Engineer: The site on this peptidase is largely helical, with greasy side chains lying among charged and polar ones. How does a nanobody cover the former while satisfying the latter?

The target is: MLSEHFSESEMSCHHCGQLPAGGISGVLLDGLERLRTIVGKPIYVTNAYRCPEHNAAVGGVSNSQHVHGTAADIYVDGMGVWELANICKQIFDGVGEYYGQEFVHVDMRDNGNSTGVYLWDDQE

The starting nanobody is: QLQLVESGGGLVQAGGSMRLSCAASGSVSSYGDGWHRQAPGKQRELVAAIIGENIIYDDSVKGRFTISRDNTKNTVYLQMNSLKVEDTAVYYCARFSNSGGFSFYWGQGTQVTVSS

Modelled complex:
């Protein structure tokens, strides 16, 4: 287990089965554990680390947070995308709301001098 | 130091209403306050929360439960209407703080029992 509720296998690349060379970001794992405590239900990770080959195959940008082991795509049963994202905005540095695929992307990106959350969605 | 004390629990008939209160003694900066519940043999799960400026409800209680906060009394409330037997649980007040690192503060819990 990388943390109390998150395993190596669920955070590993679905294509190569590995974690990134530097491991999963500790700051990301701490954020996921805080979220787990708030929601009190399992957090399902649909995607976390993507190796560069897998990332390219799914159309990810070359500097994706997933390639750095600093991102996860998640959902929680019984909680909609909007509700989950509103909790995530208090914890993570990047939050993407994917209503079409019904997940939230979270990451610990460097927002530079900005103190706000980098927020986006799959809507117009 | 922060203490959270729940009150208002007890026995109620299905379809009835109940209001829980959570009084906080102490001053701890927080980004959220909430109510969780734990039914026998189940995990403690979020019921409702005030997170930043947003109010969050679990799907199972939307439209029936209302969370509110009175800052002058440092008290959080959970109004529970149209109660169902499946709402039977121990209800815990929580405060989510990032003072001195992320910290969670829990009350001792109050039993809510909904009889048919």
């Amino acid at each position: 287990m990388l943390s109390e509720h998150f395993s190596e296998s669920e955070m590993s690349c679905h294509h190569c089965g590995q974690l990134p060379a530097g491991g999963i970001s500790g700051v990301l794992l701490d954020g996921l554990e805080r979220l787990r405590t708030i929601v009190g239900k399992p957090i399902y990770v649909t995607n976390a680390y993507r190796c560069p080959e897998h990332n390219a195959a799914v159309g990810g940008v070359s500097n994706s947070q997933h390639v750095h082991g600093t991102a996860a795509d998640i959902y929680v049963d019984g909680m909609g995308v909007w509700e989950l994202a509103n909790i995530c905005k208090q914890i993570f540095d990047g939050v993407g709301e994917y209503y079409g695929q019904e997940f939230v992307h979270v990451d610990m990106r460097d927002n530079g001098n900005s103190t706000g959350v980098y927020l986006w969605d799959d809507q117009e | 130091q922060l203490q959270l004390v729940e009150s208002g629990g007890g026995l109620v008939q299905a379809g009835g209403s109940m209001r829980l209160s959570c009084a906080a003694s102490g001053s701890v900066s927080s980004y959220g306050d909430g109510w969780h519940r734990q039914a026998p043999g189940k995990q403690r799960e979020l019921v409702a929360a005030i997170i930043g400026e947003n109010i969050i409800y679990d799907d199972s209680v939307k439209g029936r439960f209302t969370i509110s906060r009175d800052n002058t009394k440092n008290t959080v409330y959970l109004q529970m209407n149209s109660l169902k037997v499946e709402d039977t649980a121990v209800y815990y007040c929580a405060r989510f703080s990032n003072s001195g690192g992320f910290s969670f503060y829990w009350g001792q819990g109050t039993q809510v029992t909904v009889s048919s």

Analyst: Its CDRs meet target I38, I87 and their neighbours, while binder D58 and K62 form salt bridges with target K41 and E83. Numbering is sequential along each chain, not an antibody scheme. All structures and effects here are computed, and none is confirmed by experiment. Each design is compared with the parent, the best so far.

Engineer: What does G52→R do in CDR2?

Analyst: Predicted binding is much weaker. The glycine only grazes target Q90, and with arginine the binder has no reliable placement. A long, positive side chain may be hard to accommodate here.

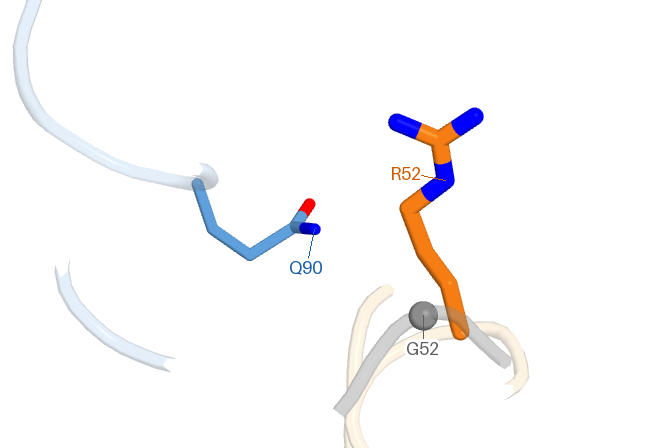
G52→R near target Q90, overlaid on the parent's pose, with the old side chain gray, the new orange and target residues blue. In every panel, a dashed line is a polar contact in that particular model; some don't hold up in repeat predictions, and the text doesn't count them.

Engineer: And S97→T in CDR3?

Analyst: It is expected to hurt. The serine has no consistent target contact, and the mutant's position is uncertain, so contacts don't explain the loss.

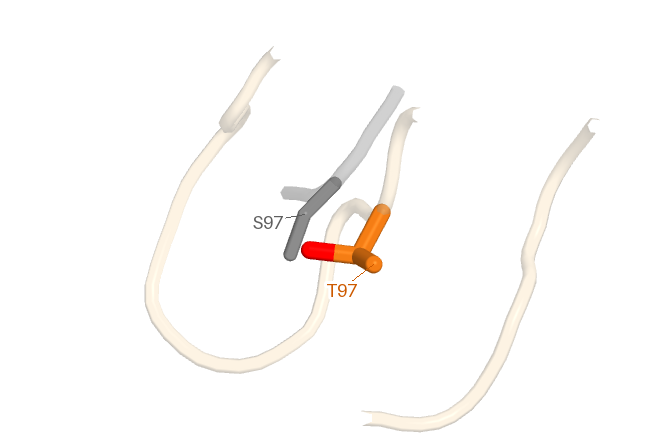
S97→T, with no target residue near enough to draw.

Engineer: What about F102→Y, in the same loop?

Analyst: The modelled interface deteriorates. The phenylalanine rests against target R34 and I91, whereas the tyrosine design doesn't dock convincingly. The added hydroxyl may be costly to bury there.

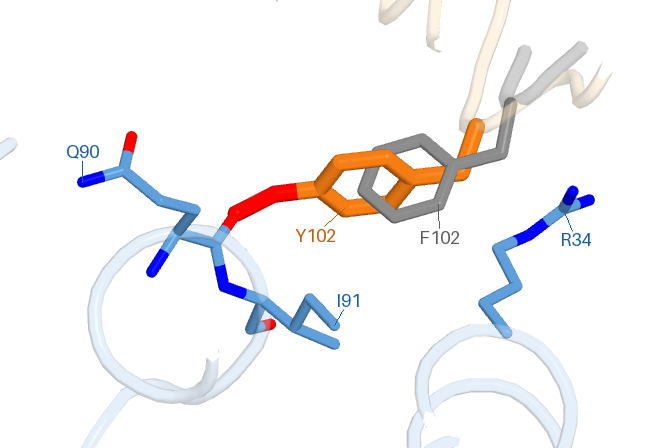
F102→Y with target R34, Q90 and I91.

Engineer: How does I56→L fare in CDR2?

Analyst: This design is expected to be a much weaker binder. The isoleucine lies against target E83, and leucine leaves the docking unresolved. The two are equal in size, so the position of the branch probably matters.

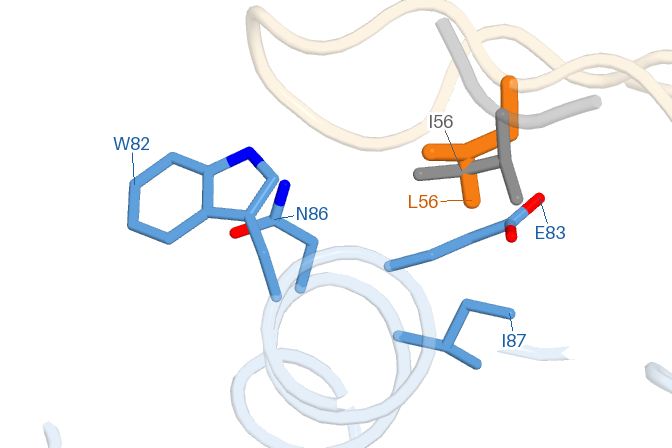
I56→L with target W82, E83, N86 and I87.

Engineer: And nearby N54→D?

Analyst: Predicted binding is far weaker. The asparagine touches and hydrogen-bonds to target N86; the mutant's contacts are uncertain. Aspartate keeps the shape but loses the amide donor and adds negative charge, which may suit a helix bearing target E83 poorly.

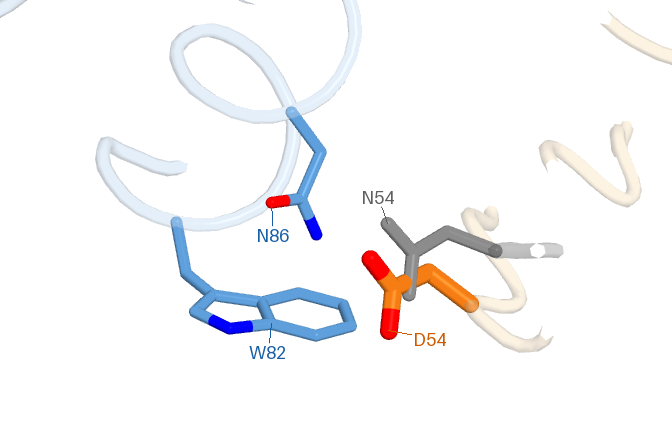
N54→D with target W82 and N86.

Engineer: What happens with F102→L and F104→M together?

Analyst: The modelled interface deteriorates sharply. These CDR3 rings cover target R34 and I91, and T37 and I38, respectively. No dependable arrangement emerges without them, but the loss can't be assigned to either mutation.

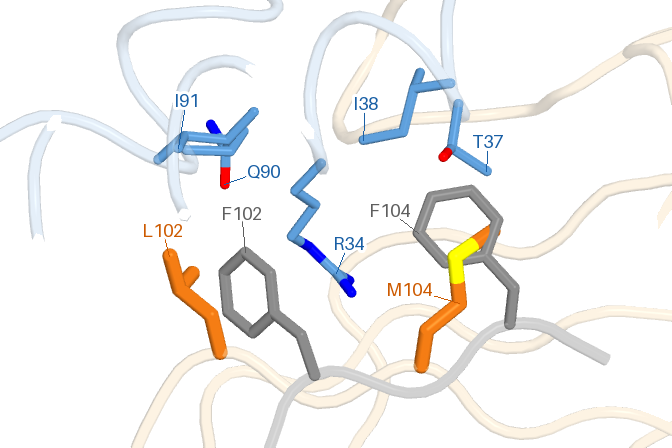
F102→L and F104→M with target R34, T37, I38, Q90 and I91.

Engineer: What about I55→M in CDR2?

Analyst: It is expected to hurt badly. The isoleucine merely brushes target W82, yet the methionine design has no clear placement. So slight a contact doesn't explain the effect.

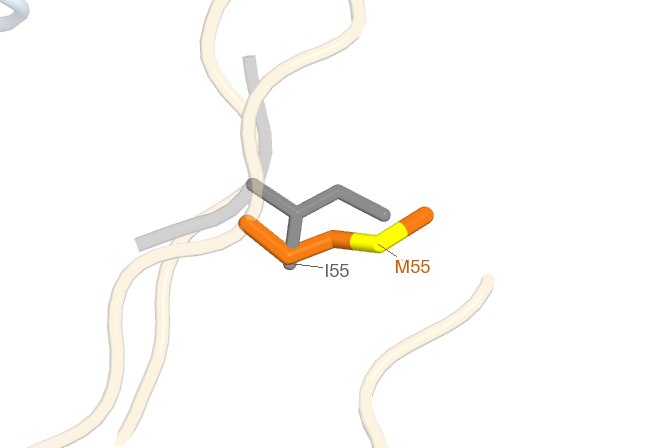
I55→M, with no target residue within drawing range.

Engineer: And F96→M with F104→I, both in CDR3?

Analyst: Predicted binding is weaker. Both rings lean on target I38, with binder F104 also reaching target T37, and the mutant's fit is uncertain. The replacements are still hydrophobic, which suggests that shape or size matters at one position or both.

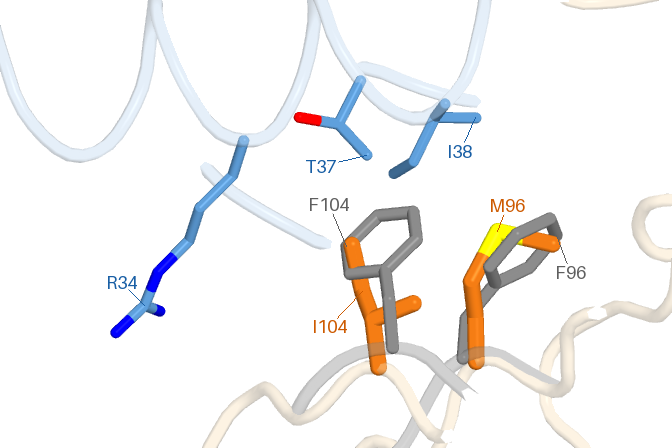
F96→M and F104→I with target R34, T37 and I38.

Engineer: What does F102→W do?

Analyst: It is expected to make a far weaker binder. Phenylalanine's contacts with target R34 and I91 give way to an unsettled docking. Since tyrosine also loses ground, this spot may have little room for a larger aromatic.

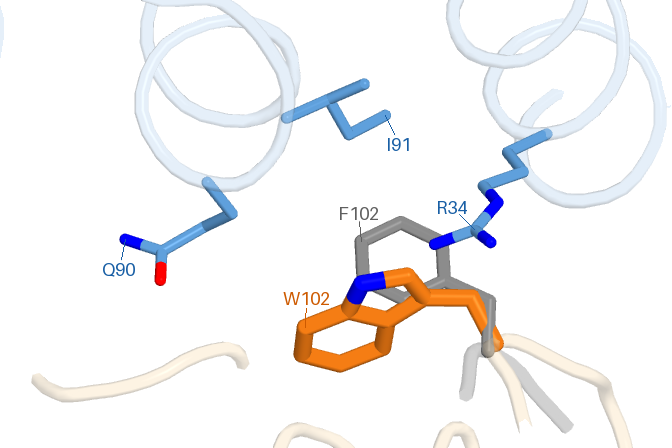
F102→W overlaid on the parent's pose, with target R34, Q90 and I91.

Engineer: How about Y31→H in CDR1 with F104→N?

Analyst: The modelled interface deteriorates. The tyrosine meets target I38 and Q90, and the phenylalanine target T37 and I38; their replacements can't be placed reliably. More polar side chains plausibly cover that isoleucine poorly, though their effects aren't separable.

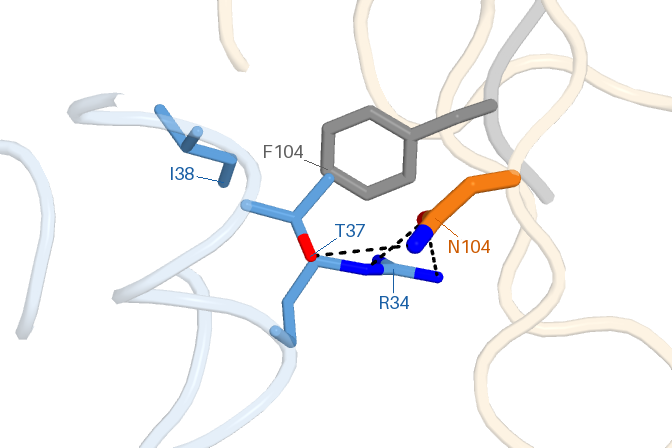
F104→N with target R34, T37 and I38.

Engineer: And Y31→F alone?

Analyst: Predicted binding is stronger, and this design becomes the parent. Phenylalanine keeps tyrosine's contacts with target I38 and Q90. The ring apparently does the work, and dropping the hydroxyl may make it cheaper to bury.

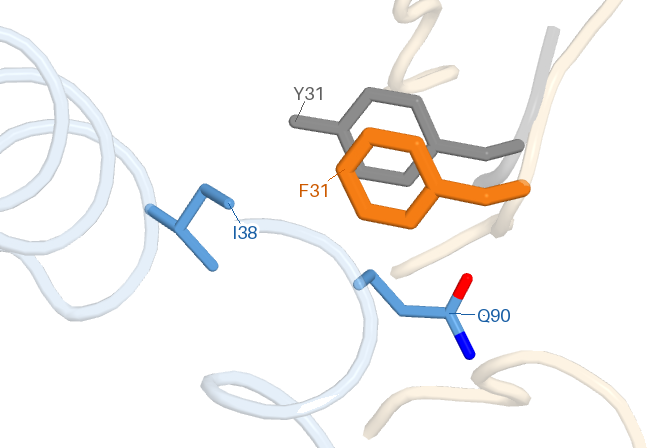
Y31→F with target I38 and Q90.

Engineer: What do I51→N and F96→I do to that parent?

Analyst: The pair is expected to hurt greatly. Binder I51 in CDR2 sits against target I87 and Q90, and binder F96 against target I38. The mutant has no trustworthy docking, perhaps because hydrophobic cover is reduced on two helices at once.

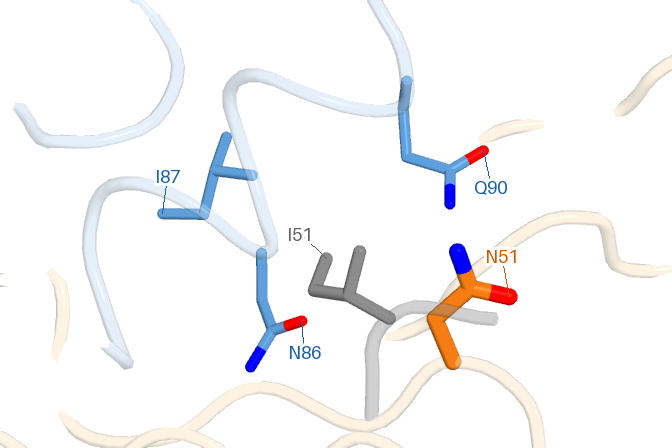
I51→N overlaid on the parent's pose, with target N86, I87 and Q90.

Engineer: And F96→L by itself?

Analyst: Predicted binding is much weaker. The ring contacts target I38, while leucine leaves the binder's position in doubt. This isolates position 96 and suggests that it needs a broad, flat face.

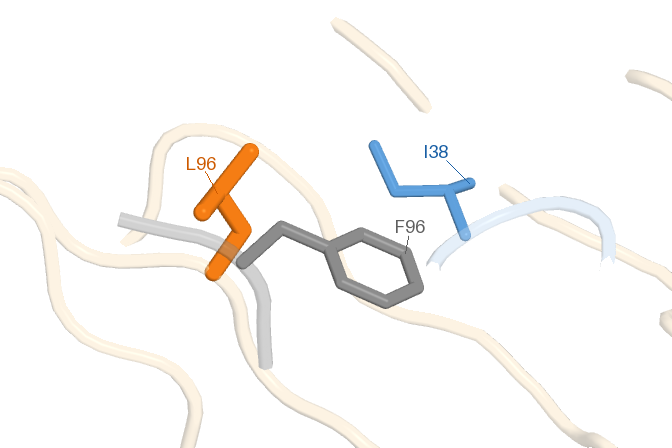
F96→L overlaid on the parent's pose, with target I38.

Engineer: What about N54→F with I55→L?

Analyst: This is expected to be a weaker binder. Like the parent's asparagine, phenylalanine lies against target W82 and N86, but the hydrogen bond to N86 disappears. Leucine skims target W82 as isoleucine does. The missing bond is a plausible cause, though it isn't isolated.

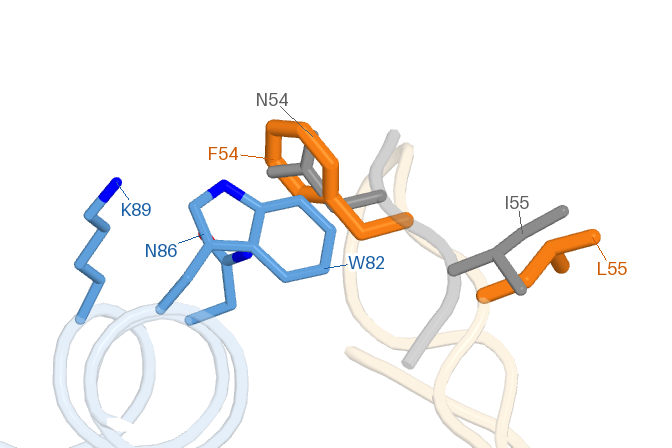
N54→F and I55→L with target W82, N86 and K89.

Engineer: And N54→L with F104→H?

Analyst: The modelled interface deteriorates severely, and no clear arrangement emerges. Leucine's side chain cannot replace the hydrogen bond to target N86, and histidine is more polar than the ring covering target T37 and I38. Either could contribute.

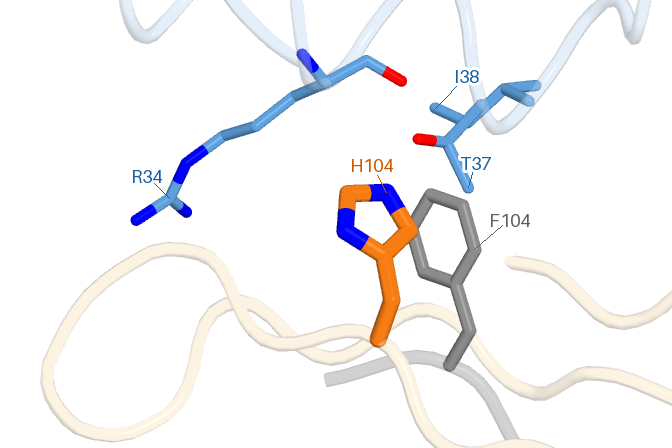
F104→H with target R34, T37 and I38.

Engineer: How does G52→D fare?

Analyst: It is expected to help, and joins Y31→F in the parent. Glycine has no persistent target contact in this background, while aspartate lightly touches target Q90. That hardly explains the gain, but a short polar side chain may fit where arginine doesn't.

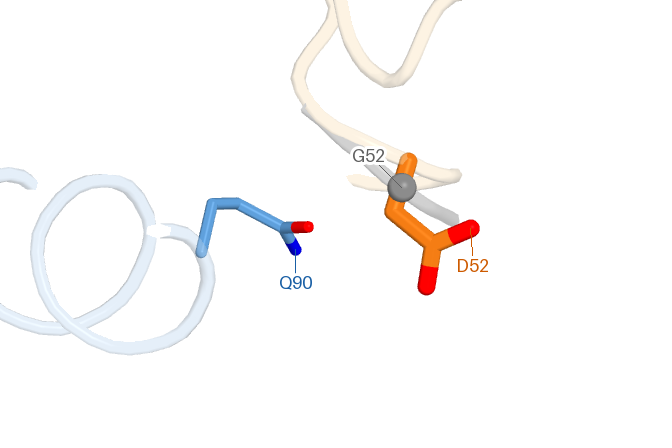
G52→D with target Q90.

Engineer: What about D52→T with F104→V?

Analyst: The modelled interface improves, and both mutations are kept. Threonine grazes target Q90 as aspartate does. The parent's F104 contacts target R34, T37 and I38, whereas valine only brushes T37. Meanwhile binder F102 trades target I91 for I38, and binder I56 gains target W82. This repacking may offset the lost ring, but neither mutation can take the credit alone.

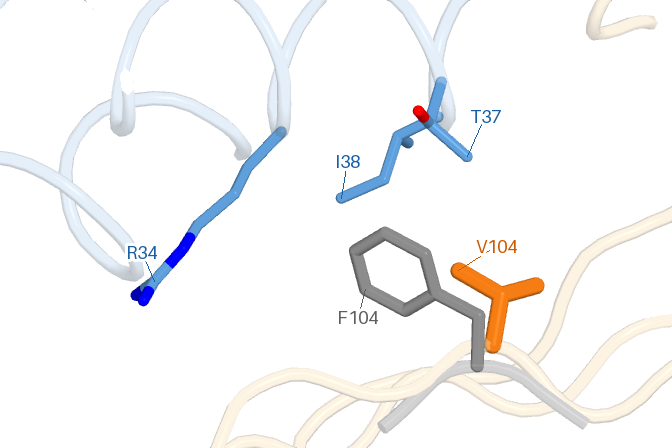
F104→V with target R34, T37 and I38.

Engineer: Which design ranks highest overall?

Analyst: The one carrying Y31→F, G52→T and F104→V, whose predicted binding is much stronger than the start's. Its interface is confidently modelled and includes a hydrogen bond from binder N98 to the backbone of target Q90.

Its sequence is: QLQLVESGGGLVQAGGSMRLSCAASGSVSSFGDGWHRQAPGKQRELVAAIITENIIYDDSVKGRFTISRDNTKNTVYLQMNSLKVEDTAVYYCARFSNSGGFSVYWGQGTQVTVSS

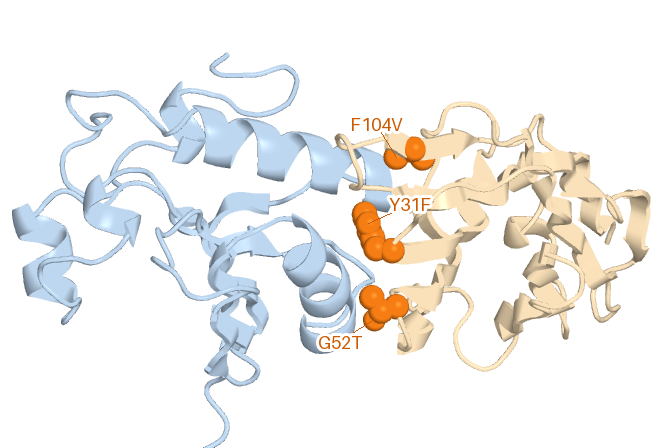
The final complex, with the target pale blue, the binder pale orange and side chains that differ from the start as orange spheres.

Engineer: So what does this target want from a binder?

Analyst: The predictions favor phenylalanines at binder positions 31, 96 and 102 around target I38, isoleucines at 51 and 56 against the helix bearing target I87, and an asparagine at 54 to hydrogen-bond with target N86. Short polar residues suit binder position 52, and valine serves at 104, at least alongside T52.

The modelled interface also includes polar contacts that no mutation probes. Binder H36 and Q43 hydrogen-bond to the target's I38 backbone and R36, binder L46 and D59 pair backbones with target V39 and G78, and binder D58 and K62 keep their salt bridges.

On the binder, the predictions disfavor arginine at 52, aspartate at 54, leucine at 96 and larger aromatics at 102. Even the mild-looking I55→M, I56→L and S97→T are expected to hurt, so similar chemistry is no guarantee of a similar fit.